# Designing a nanobody against the Prp31 Nop domain

The target is the Nop domain of *Xenopus laevis* U4/U6 small nuclear ribonucleoprotein Prp31.

Target sequence: IAPNLSIIVGASTAAKIMGIAGGLTNLSKMPACNVMLLGAQRKTLTGFSSTSVLPHTGYIYHSEIVQSLPSDLHRKAARLVSAKCTLASRVDSFHENPEGKIGYDLKEEIERKFDKWQE

Starting nanobody, numbered sequentially along the chain: QVQLQESGGGLVQPGGSLRLSCAASGFGIEFYFMNWVRQAPGEGREWVSSISSVRGRTYYADSVKGRFTIARDNVKNTLYLLMDSLKSDDTAVYYCARSTRFSSNSLKHMDSWGQGTQVTVSS

Backbone model:
Amino acid sequence: IAPNLSIIVGASTAAKIMGIAGGLTNLSKMPACNVMLLGAQRKTLTGFSSTSVLPHTGYIYHSEIVQSLPSDLHRKAARLVSAKCTLASRVDSFHENPEGKIGYDLKEEIERKFDKWQE
Amino acid sequence: QVQLQESGGGLVQPGGSLRLSCAASGFGIEFYFMNWVRQAPGEGREWVSSISSVRGRTYYADSVKGRFTIARDNVKNTLYLLMDSLKSDDTAVYYCARSTRFSSNSLKHMDSWGQGTQVTVSS
Repeated sequence: IAPNLSIIVGASTAAKIMGIAGGLTNLSKMPACNVMLLGAQRKTLTGFSSTSVLPHTGYIYHSEIVQSLPSDLHRKAARLVSAKCTLASRVDSFHENPEGKIGYDLKEEIERKFDKWQE
Repeated sequence: QVQLQESGGGLVQPGGSLRLSCAASGFGIEFYFMNWVRQAPGEGREWVSSISSVRGRTYYADSVKGRFTIARDNVKNTLYLLMDSLKSDDTAVYYCARSTRFSSNSLKHMDSWGQGTQVTVSS
């Protein structure tokens, strides 16, 4: 349903962020910094958590595209990917580009930056 | 666990054809720059061919261009190298490898390798 978004983060992550945002239209209106945090756990009031979850890490942080990088680049990658997901979700919300050309272009741009960061 | 396993090698006469396969597990090959690399007896490893993650663009070393074809099947998670018009110079162990980069065929960036499959071209 969201071809450009799905090309960037994969269908699983795309479905998760659309679901928690309340649909594609809602997702498309969110600033990128909020999109990056979708699925992030807040620390509980007690601070007791047996599960070690990095703060401010949402579904995009844990997606394969972000996790393909060394861990010291994960937050930087999550910010970039989230910005591109915002653009892709706007394209998808208007039903533009159903073959996914914009998604492929955005993903190639992400990949070029990932390579440059690792020079 | 990331694993790559090559198969399909063998003995073939000059001018013959072979198809190599590389079965991947633990990751999706469509998300990475995937490579074939070969090592002839007594020589270093030589990059042969790559396929890009996004659009599946294919790249070839000049020595194999027009004779070899790289392909992938994302459903089977398998990379292929179709080798035609084989020459004795193609005799080598062929490896598939995953790169940590998206547009570089440098061997130093290949973080996961298969065990290799022997191709021997001899009359």

All structures and binding outcomes here are computed predictions, untested by experiment.

## Step 1: F31Y/Y32Q/S53Y/F102R

With the starting nanobody as the parent sequence, F31Y/Y32Q/S53Y/F102R lowers predicted affinity. The binder shifts pose, and its Gln32 loses tyrosine's packing against target Glu64 and Ser68. Its Arg102 forms a salt bridge with target Asp115 but leaves Phe114. Lost aromatic packing may outweigh the new contacts, though no substitution is isolated.

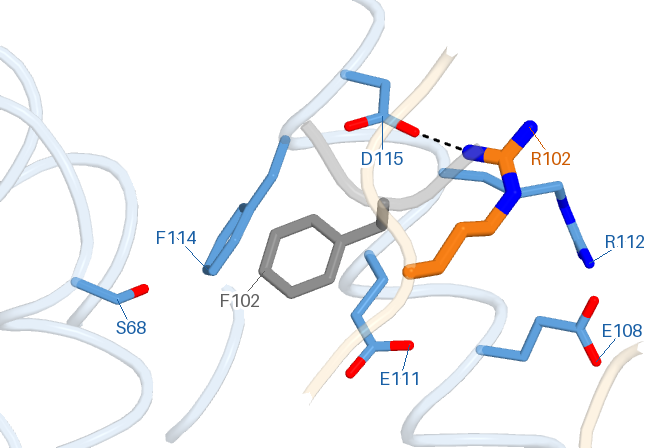
F102R (old side chain gray, new orange), with target residues including Glu111, Phe114 and Asp115 in blue. These views use one predicted model apiece and draw its polar contacts as dashes; only those that persist from model to model count as bonds in the text.

## Step 2: R55Y/R57L/R101T/F102Y

With R55Y/R57L/R101T/F102Y, predicted binding deteriorates sharply, and no reliable pose emerges. The parent's Arg55 and Arg57 both pair with target Glu108, so removing their charge may contribute.

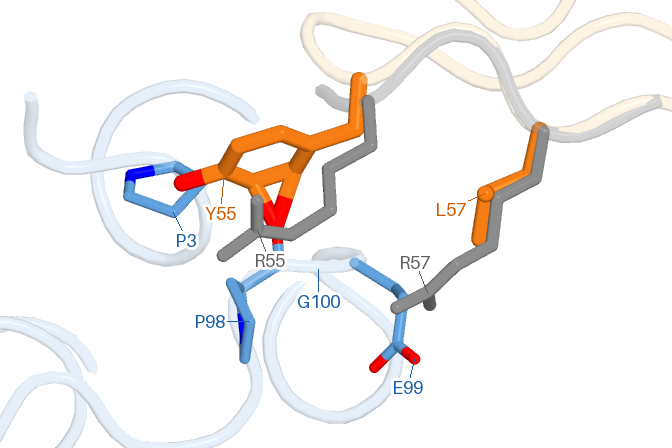
R55Y/R57L near target Pro3, Pro98 and Glu99, with the parent overlaid on the new pose.

## Step 3: S53H

Modelled binding by the S53H variant trails the parent sequence badly, and its placement is uncertain. Binder Ser53 hydrogen-bonds to target Glu111, and a histidine ring may be too bulky for that arrangement.

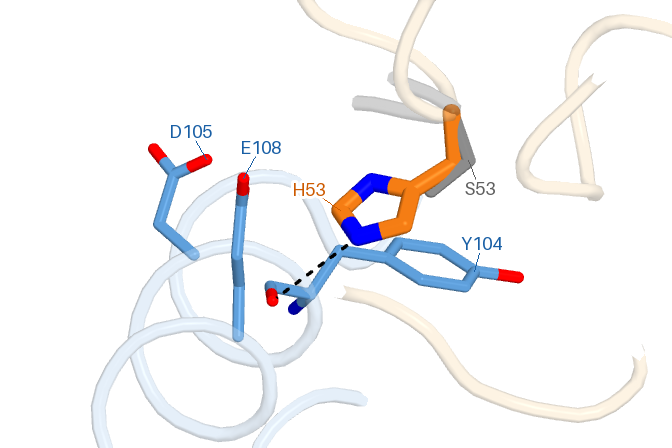
S53H near target Tyr104, Asp105 and Glu108, with the parent overlaid.

## Step 4: F33L/R57K/F102A

If F33L/R57K/F102A is introduced, the prediction is severe impairment, with no dependable pose. A plausible cause is losing the binder's Phe102 ring, which rests against target Glu111, Phe114 and Asp115.

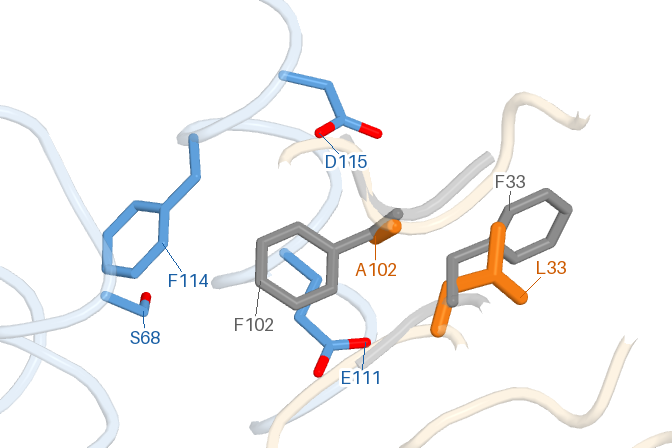
F102A/F33L with target Ser68, Glu111, Phe114 and Asp115.

## Step 5: F31W/R101A/F102S

Against the parent sequence, F31W/R101A/F102S greatly lowers predicted affinity and leaves the pose unresolved. The binder's third loop, CDR3, loses two large side chains that cover the target helix around Asp115, though the bulkier Trp31 could also contribute.

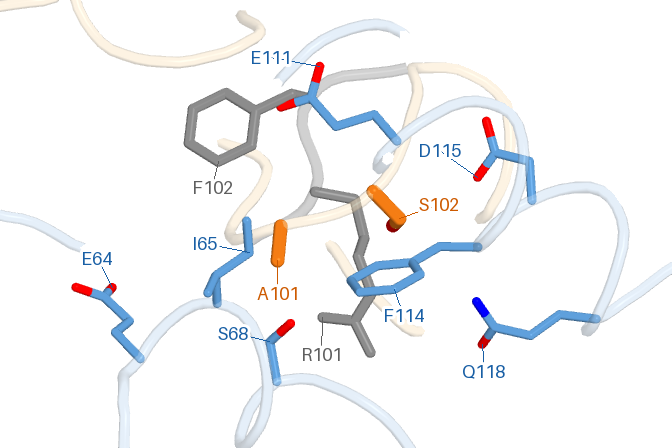
R101A/F102S near target Phe114, Asp115 and Gln118, with the parent overlaid.

## Step 6: N105P

With N105P, computed binding deteriorates steeply, and docking becomes uncertain. Binder Asn105 has no stable target contact, so contacts do not explain this. Proline may alter the loop's shape in this particular sequence.

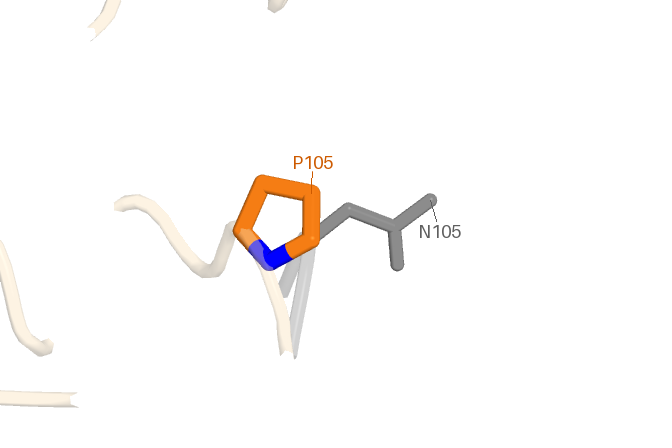
N105P, with no target residue close enough to draw.

## Step 7: F102P

Predicted binding by the F102P variant falls far behind the parent sequence, without a trustworthy pose. Proline lacks both the aromatic ring and the backbone NH, so it probably sacrifices packing along with the backbone hydrogen bond to target Asp115.

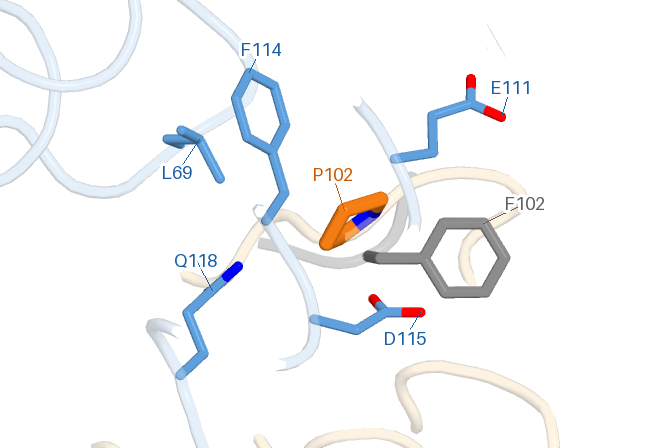
F102P near target Glu111, Phe114 and Asp115, with the parent overlaid.

## Step 8: R55K/T100P/R101Y

If R55K/T100P/R101Y is introduced, binding is expected to suffer heavily. No clear pose results. Lysine keeps the charge but may not reproduce binder Arg55's bridges to target Asp105 and Glu108, while the CDR3 substitutions could disturb bonding to target Gln118.

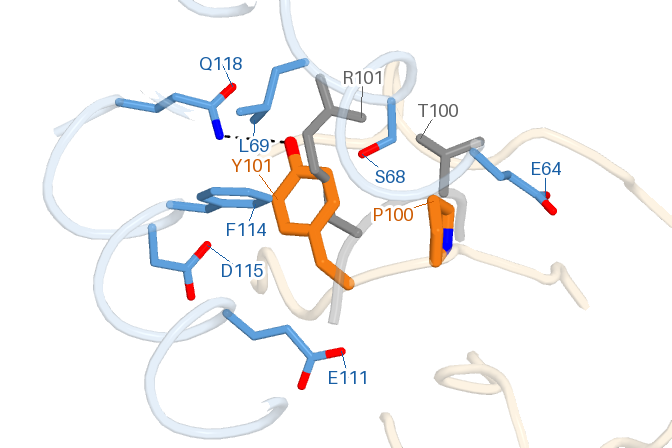
R101Y/T100P near target Asp115 and Gln118, with the parent overlaid.

## Step 9: R101L

With the parent sequence as the baseline, R101L lowers predicted affinity. Leucine still lies against target Asp115 and Gln118 but loses arginine's hydrogen bonds to Gln118, and binder Phe102 stops packing against Asp115. New bonds to Gln118 from binder Thr100 and His109 apparently do not compensate.

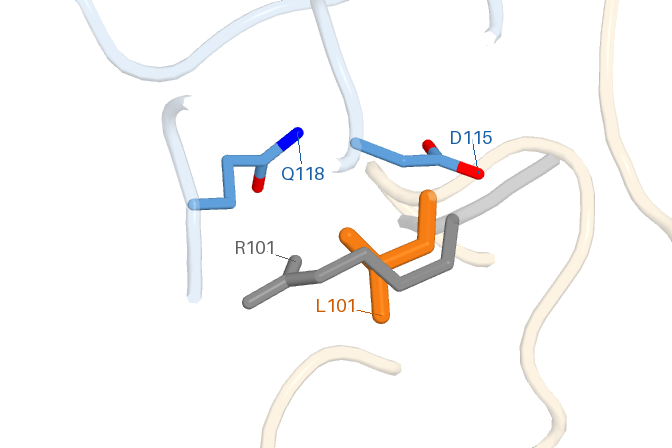
R101L with target Asp115 and Gln118.

## Step 10: G28K/F31Y/S53N/R101N

With G28K/F31Y/S53N/R101N, modelled binding deteriorates greatly, and the binder cannot be placed reliably. Its Asn101 may be too short to replace arginine against target Gln118, but the effects cannot be separated.

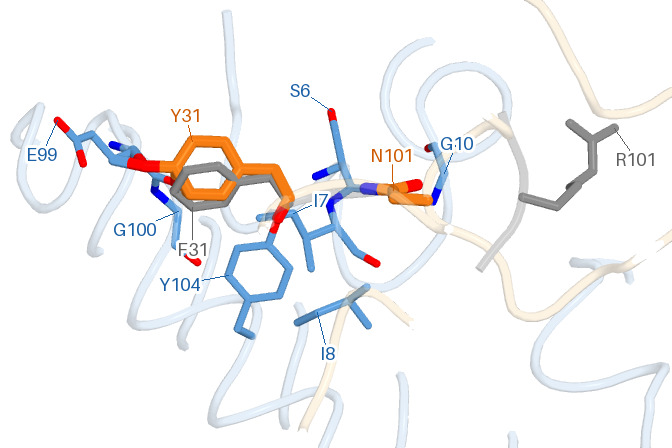
F31Y/R101N near target Ile7, Ile8 and Tyr104, with the parent overlaid.

## Step 11: G28N/T100S/S103R

Predicted binding by the G28N/T100S/S103R variant surpasses that of the parent sequence, which it replaces. Binder Asn28 hydrogen-bonds to target Glu64 through both backbone and side chain, where glycine only grazes it. Binder Arg103 gives up serine's side-chain hydrogen bond to target Asp115, keeps the backbone one and leans on Arg112. Either gain might offset binder Phe31's lost packing against Glu64.

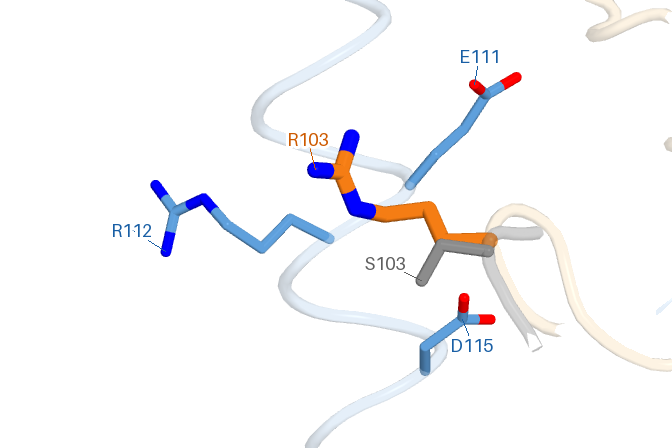
S103R with target Glu111, Arg112 and Asp115.

## Step 12: G56N/R57K/N105P/M110F

If G56N/R57K/N105P/M110F is introduced, the predicted verdict is improvement, and all four carry forward. Binder Lys57 preserves the salt bridge to target Glu108, while the other three make no lasting target contact. The benefit may be indirect, since binder Phe31 now nestles against target Val9, Glu64 and Ile65. N105P, damaging alone in step 6, is tolerated in this background.

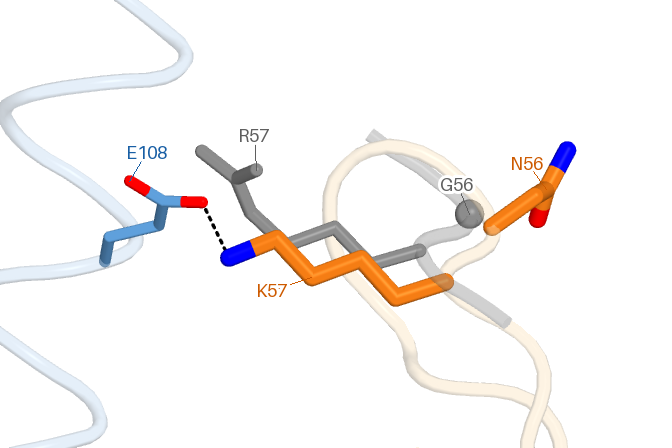
R57K/G56N with target Glu108.

## Step 13: E30D/K57R/R101T/F102I

Relative to the new parent sequence, E30D/K57R/R101T/F102I sharply lowers computed affinity, leaving the pose in doubt. Threonine lacks arginine's reach toward target Gln118, and isoleucine may be a poor substitute for a flat ring against target Phe114.

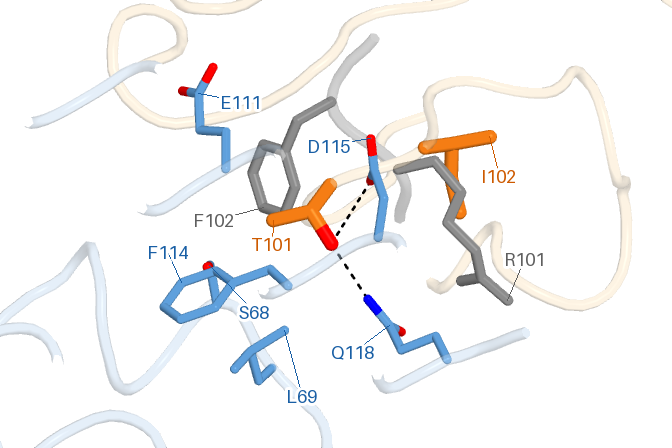
R101T/F102I with target Phe114, Asp115 and Gln118.

## Step 14: F27H/N28Y/S53Q/V54D

With F27H/N28Y/S53Q/V54D, predicted binding deteriorates severely, and no convincing pose appears. Binder Val54 sits against target Tyr104, Lys107 and Glu108, where aspartate could be repelled by the glutamate. Losing binder Asn28's side-chain bond to target Glu64 may add to the cost.

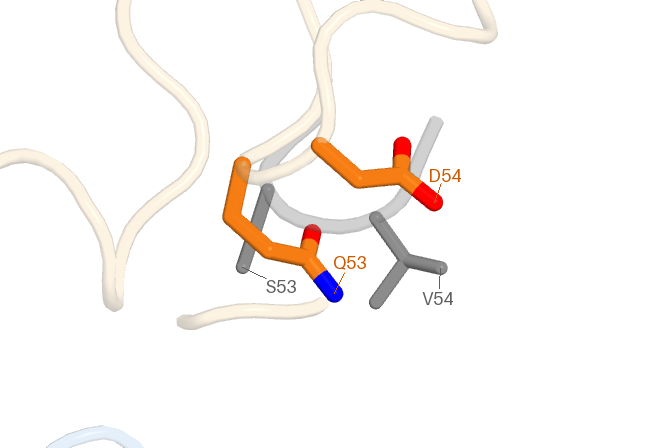
V54D/S53Q with the parent overlaid and no target residue close enough to draw.

## Step 15: V54A/N56S/K57R/S100T

Modelled binding by the V54A/N56S/K57R/S100T variant lags far behind the parent sequence. The binder's CDR2 loop moves along the helix: its Ala54 loses target Tyr104 and Lys107, its Arg57 pairs with Asp115 instead of Glu108, and its Arg55 releases Asp105. Valine's bulk may help hold the loop in place.

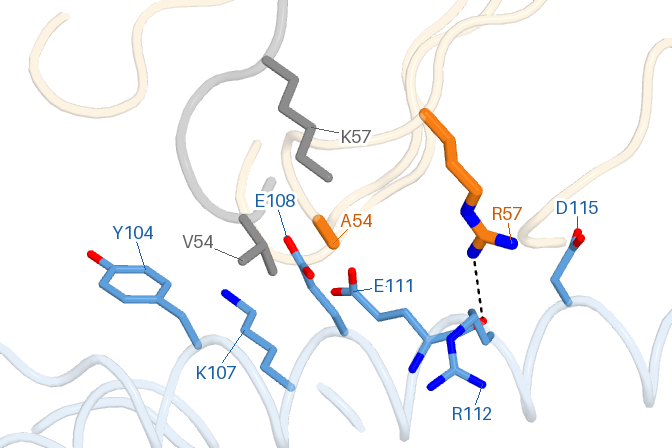
V54A/K57R with target Tyr104, Glu108, Glu111 and Asp115.

## Step 16: F33L

If F33L is introduced alone, binding is predicted to improve, and the variant becomes the parent sequence. Neither side chain steadily touches the target, suggesting that the smaller leucine lets nearby loops settle differently. Binder Phe102 gains packing against target Ser68, and binder Arg103 against Glu111.

There are costs: binder Ser53 loses its bond to target Glu111, while Arg103 loses a salt bridge to Asp115 and approaches the target's like-charged Arg112. The net gain suggests F33L is not the main problem in step 4.

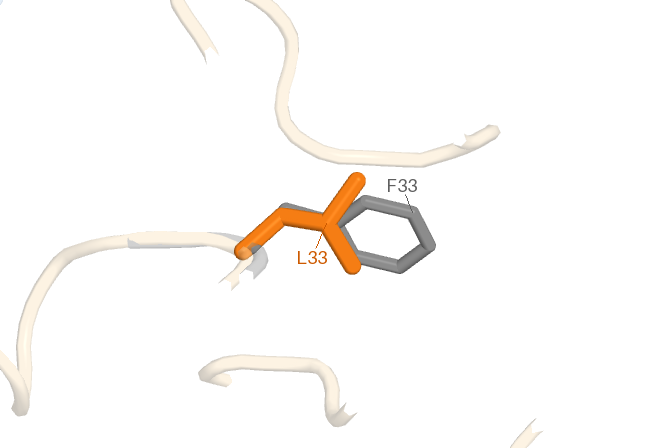
F33L, with no target residue close enough to draw.

## Step 17: S53K/F102G/R103Y

Against this parent sequence, S53K/F102G/R103Y drastically lowers predicted affinity, with no settled pose. The binder gives up its Phe102 ring and the Arg103 charge that pairs with target Glu108. Lysine may also be repelled by target Lys107, now the hydrogen-bond partner of binder Ser53.

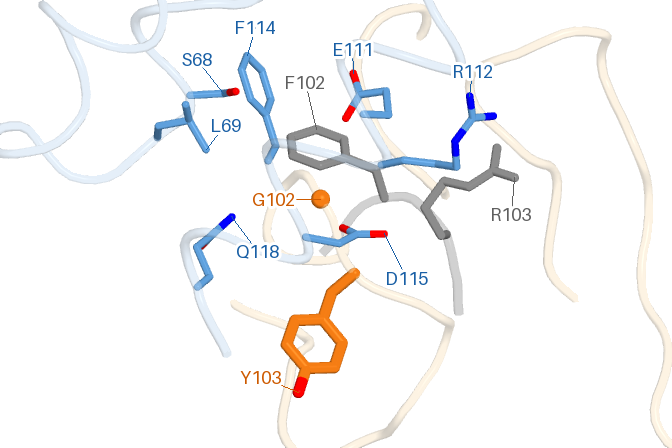
F102G/R103Y with target Glu111, Arg112, Phe114 and Asp115.

## Step 18: S53N/R55Y/R101Y/F102K

With S53N/R55Y/R101Y/F102K, computed binding deteriorates greatly. Binder Lys102 gains a salt bridge to target Glu111, but binder positions 55 and 57 lose theirs to Glu108, and Tyr55 offers target Asp105 only hydrogen bonds. The new polar contacts apparently cannot replace those charge pairs and the aromatic packing against target Phe114.

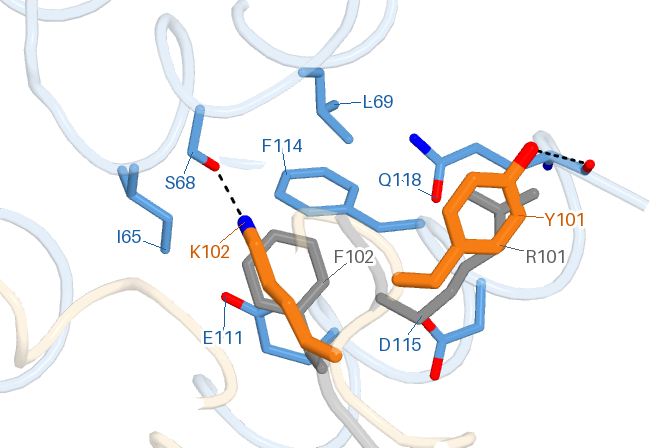
F102K/R101Y with target Ser68, Glu111, Asp115 and Gln118.

## The resulting design

The best design comes from step 16. It carries G28N/F33L/G56N/R57K/T100S/S103R/N105P/M110F and is predicted to bind far better than the start, with a confidently modelled interface.

Final sequence: QVQLQESGGGLVQPGGSLRLSCAASGFNIEFYLMNWVRQAPGEGREWVSSISSVRNKTYYADSVKGRFTIARDNVKNTLYLLMDSLKSDDTAVYYCARSSRFRSPSLKHFDSWGQGTQVTVSS

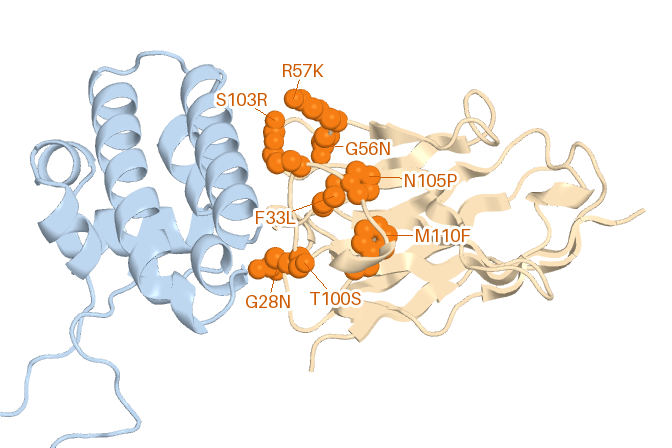
The final complex, with the target pale blue, the binder pale orange and side chains that differ from the start as orange spheres.

## What this target wants

The predictions favor positive side chains along the target's acid-rich helix. Binder Arg55 pairs with target Asp105 and, together with binder Lys57 and Arg103, with Glu108. Further along, they favor binder Arg101 for hydrogen bonding to target Gln118, and Phe102 for aromatic packing against target Glu111 and Phe114, with the CDR3 backbone bonded to Asp115.

Compact Ser53 and hydrophobic Val54 suit the binder's CDR2 near target Lys107. Around target Glu64, the favored binder combines hydrogen-bonding Asn28 with aromatic Phe31 and Tyr32, while its Leu33 appears to help indirectly.

The predictions argue against replacing binder Arg101 or Phe102, or enlarging Ser53. Changes to its Val54 and Arg55 also fare poorly, though they are tested only in combinations. Loop prolines call for caution, since their modelled effect can depend on the rest of the sequence.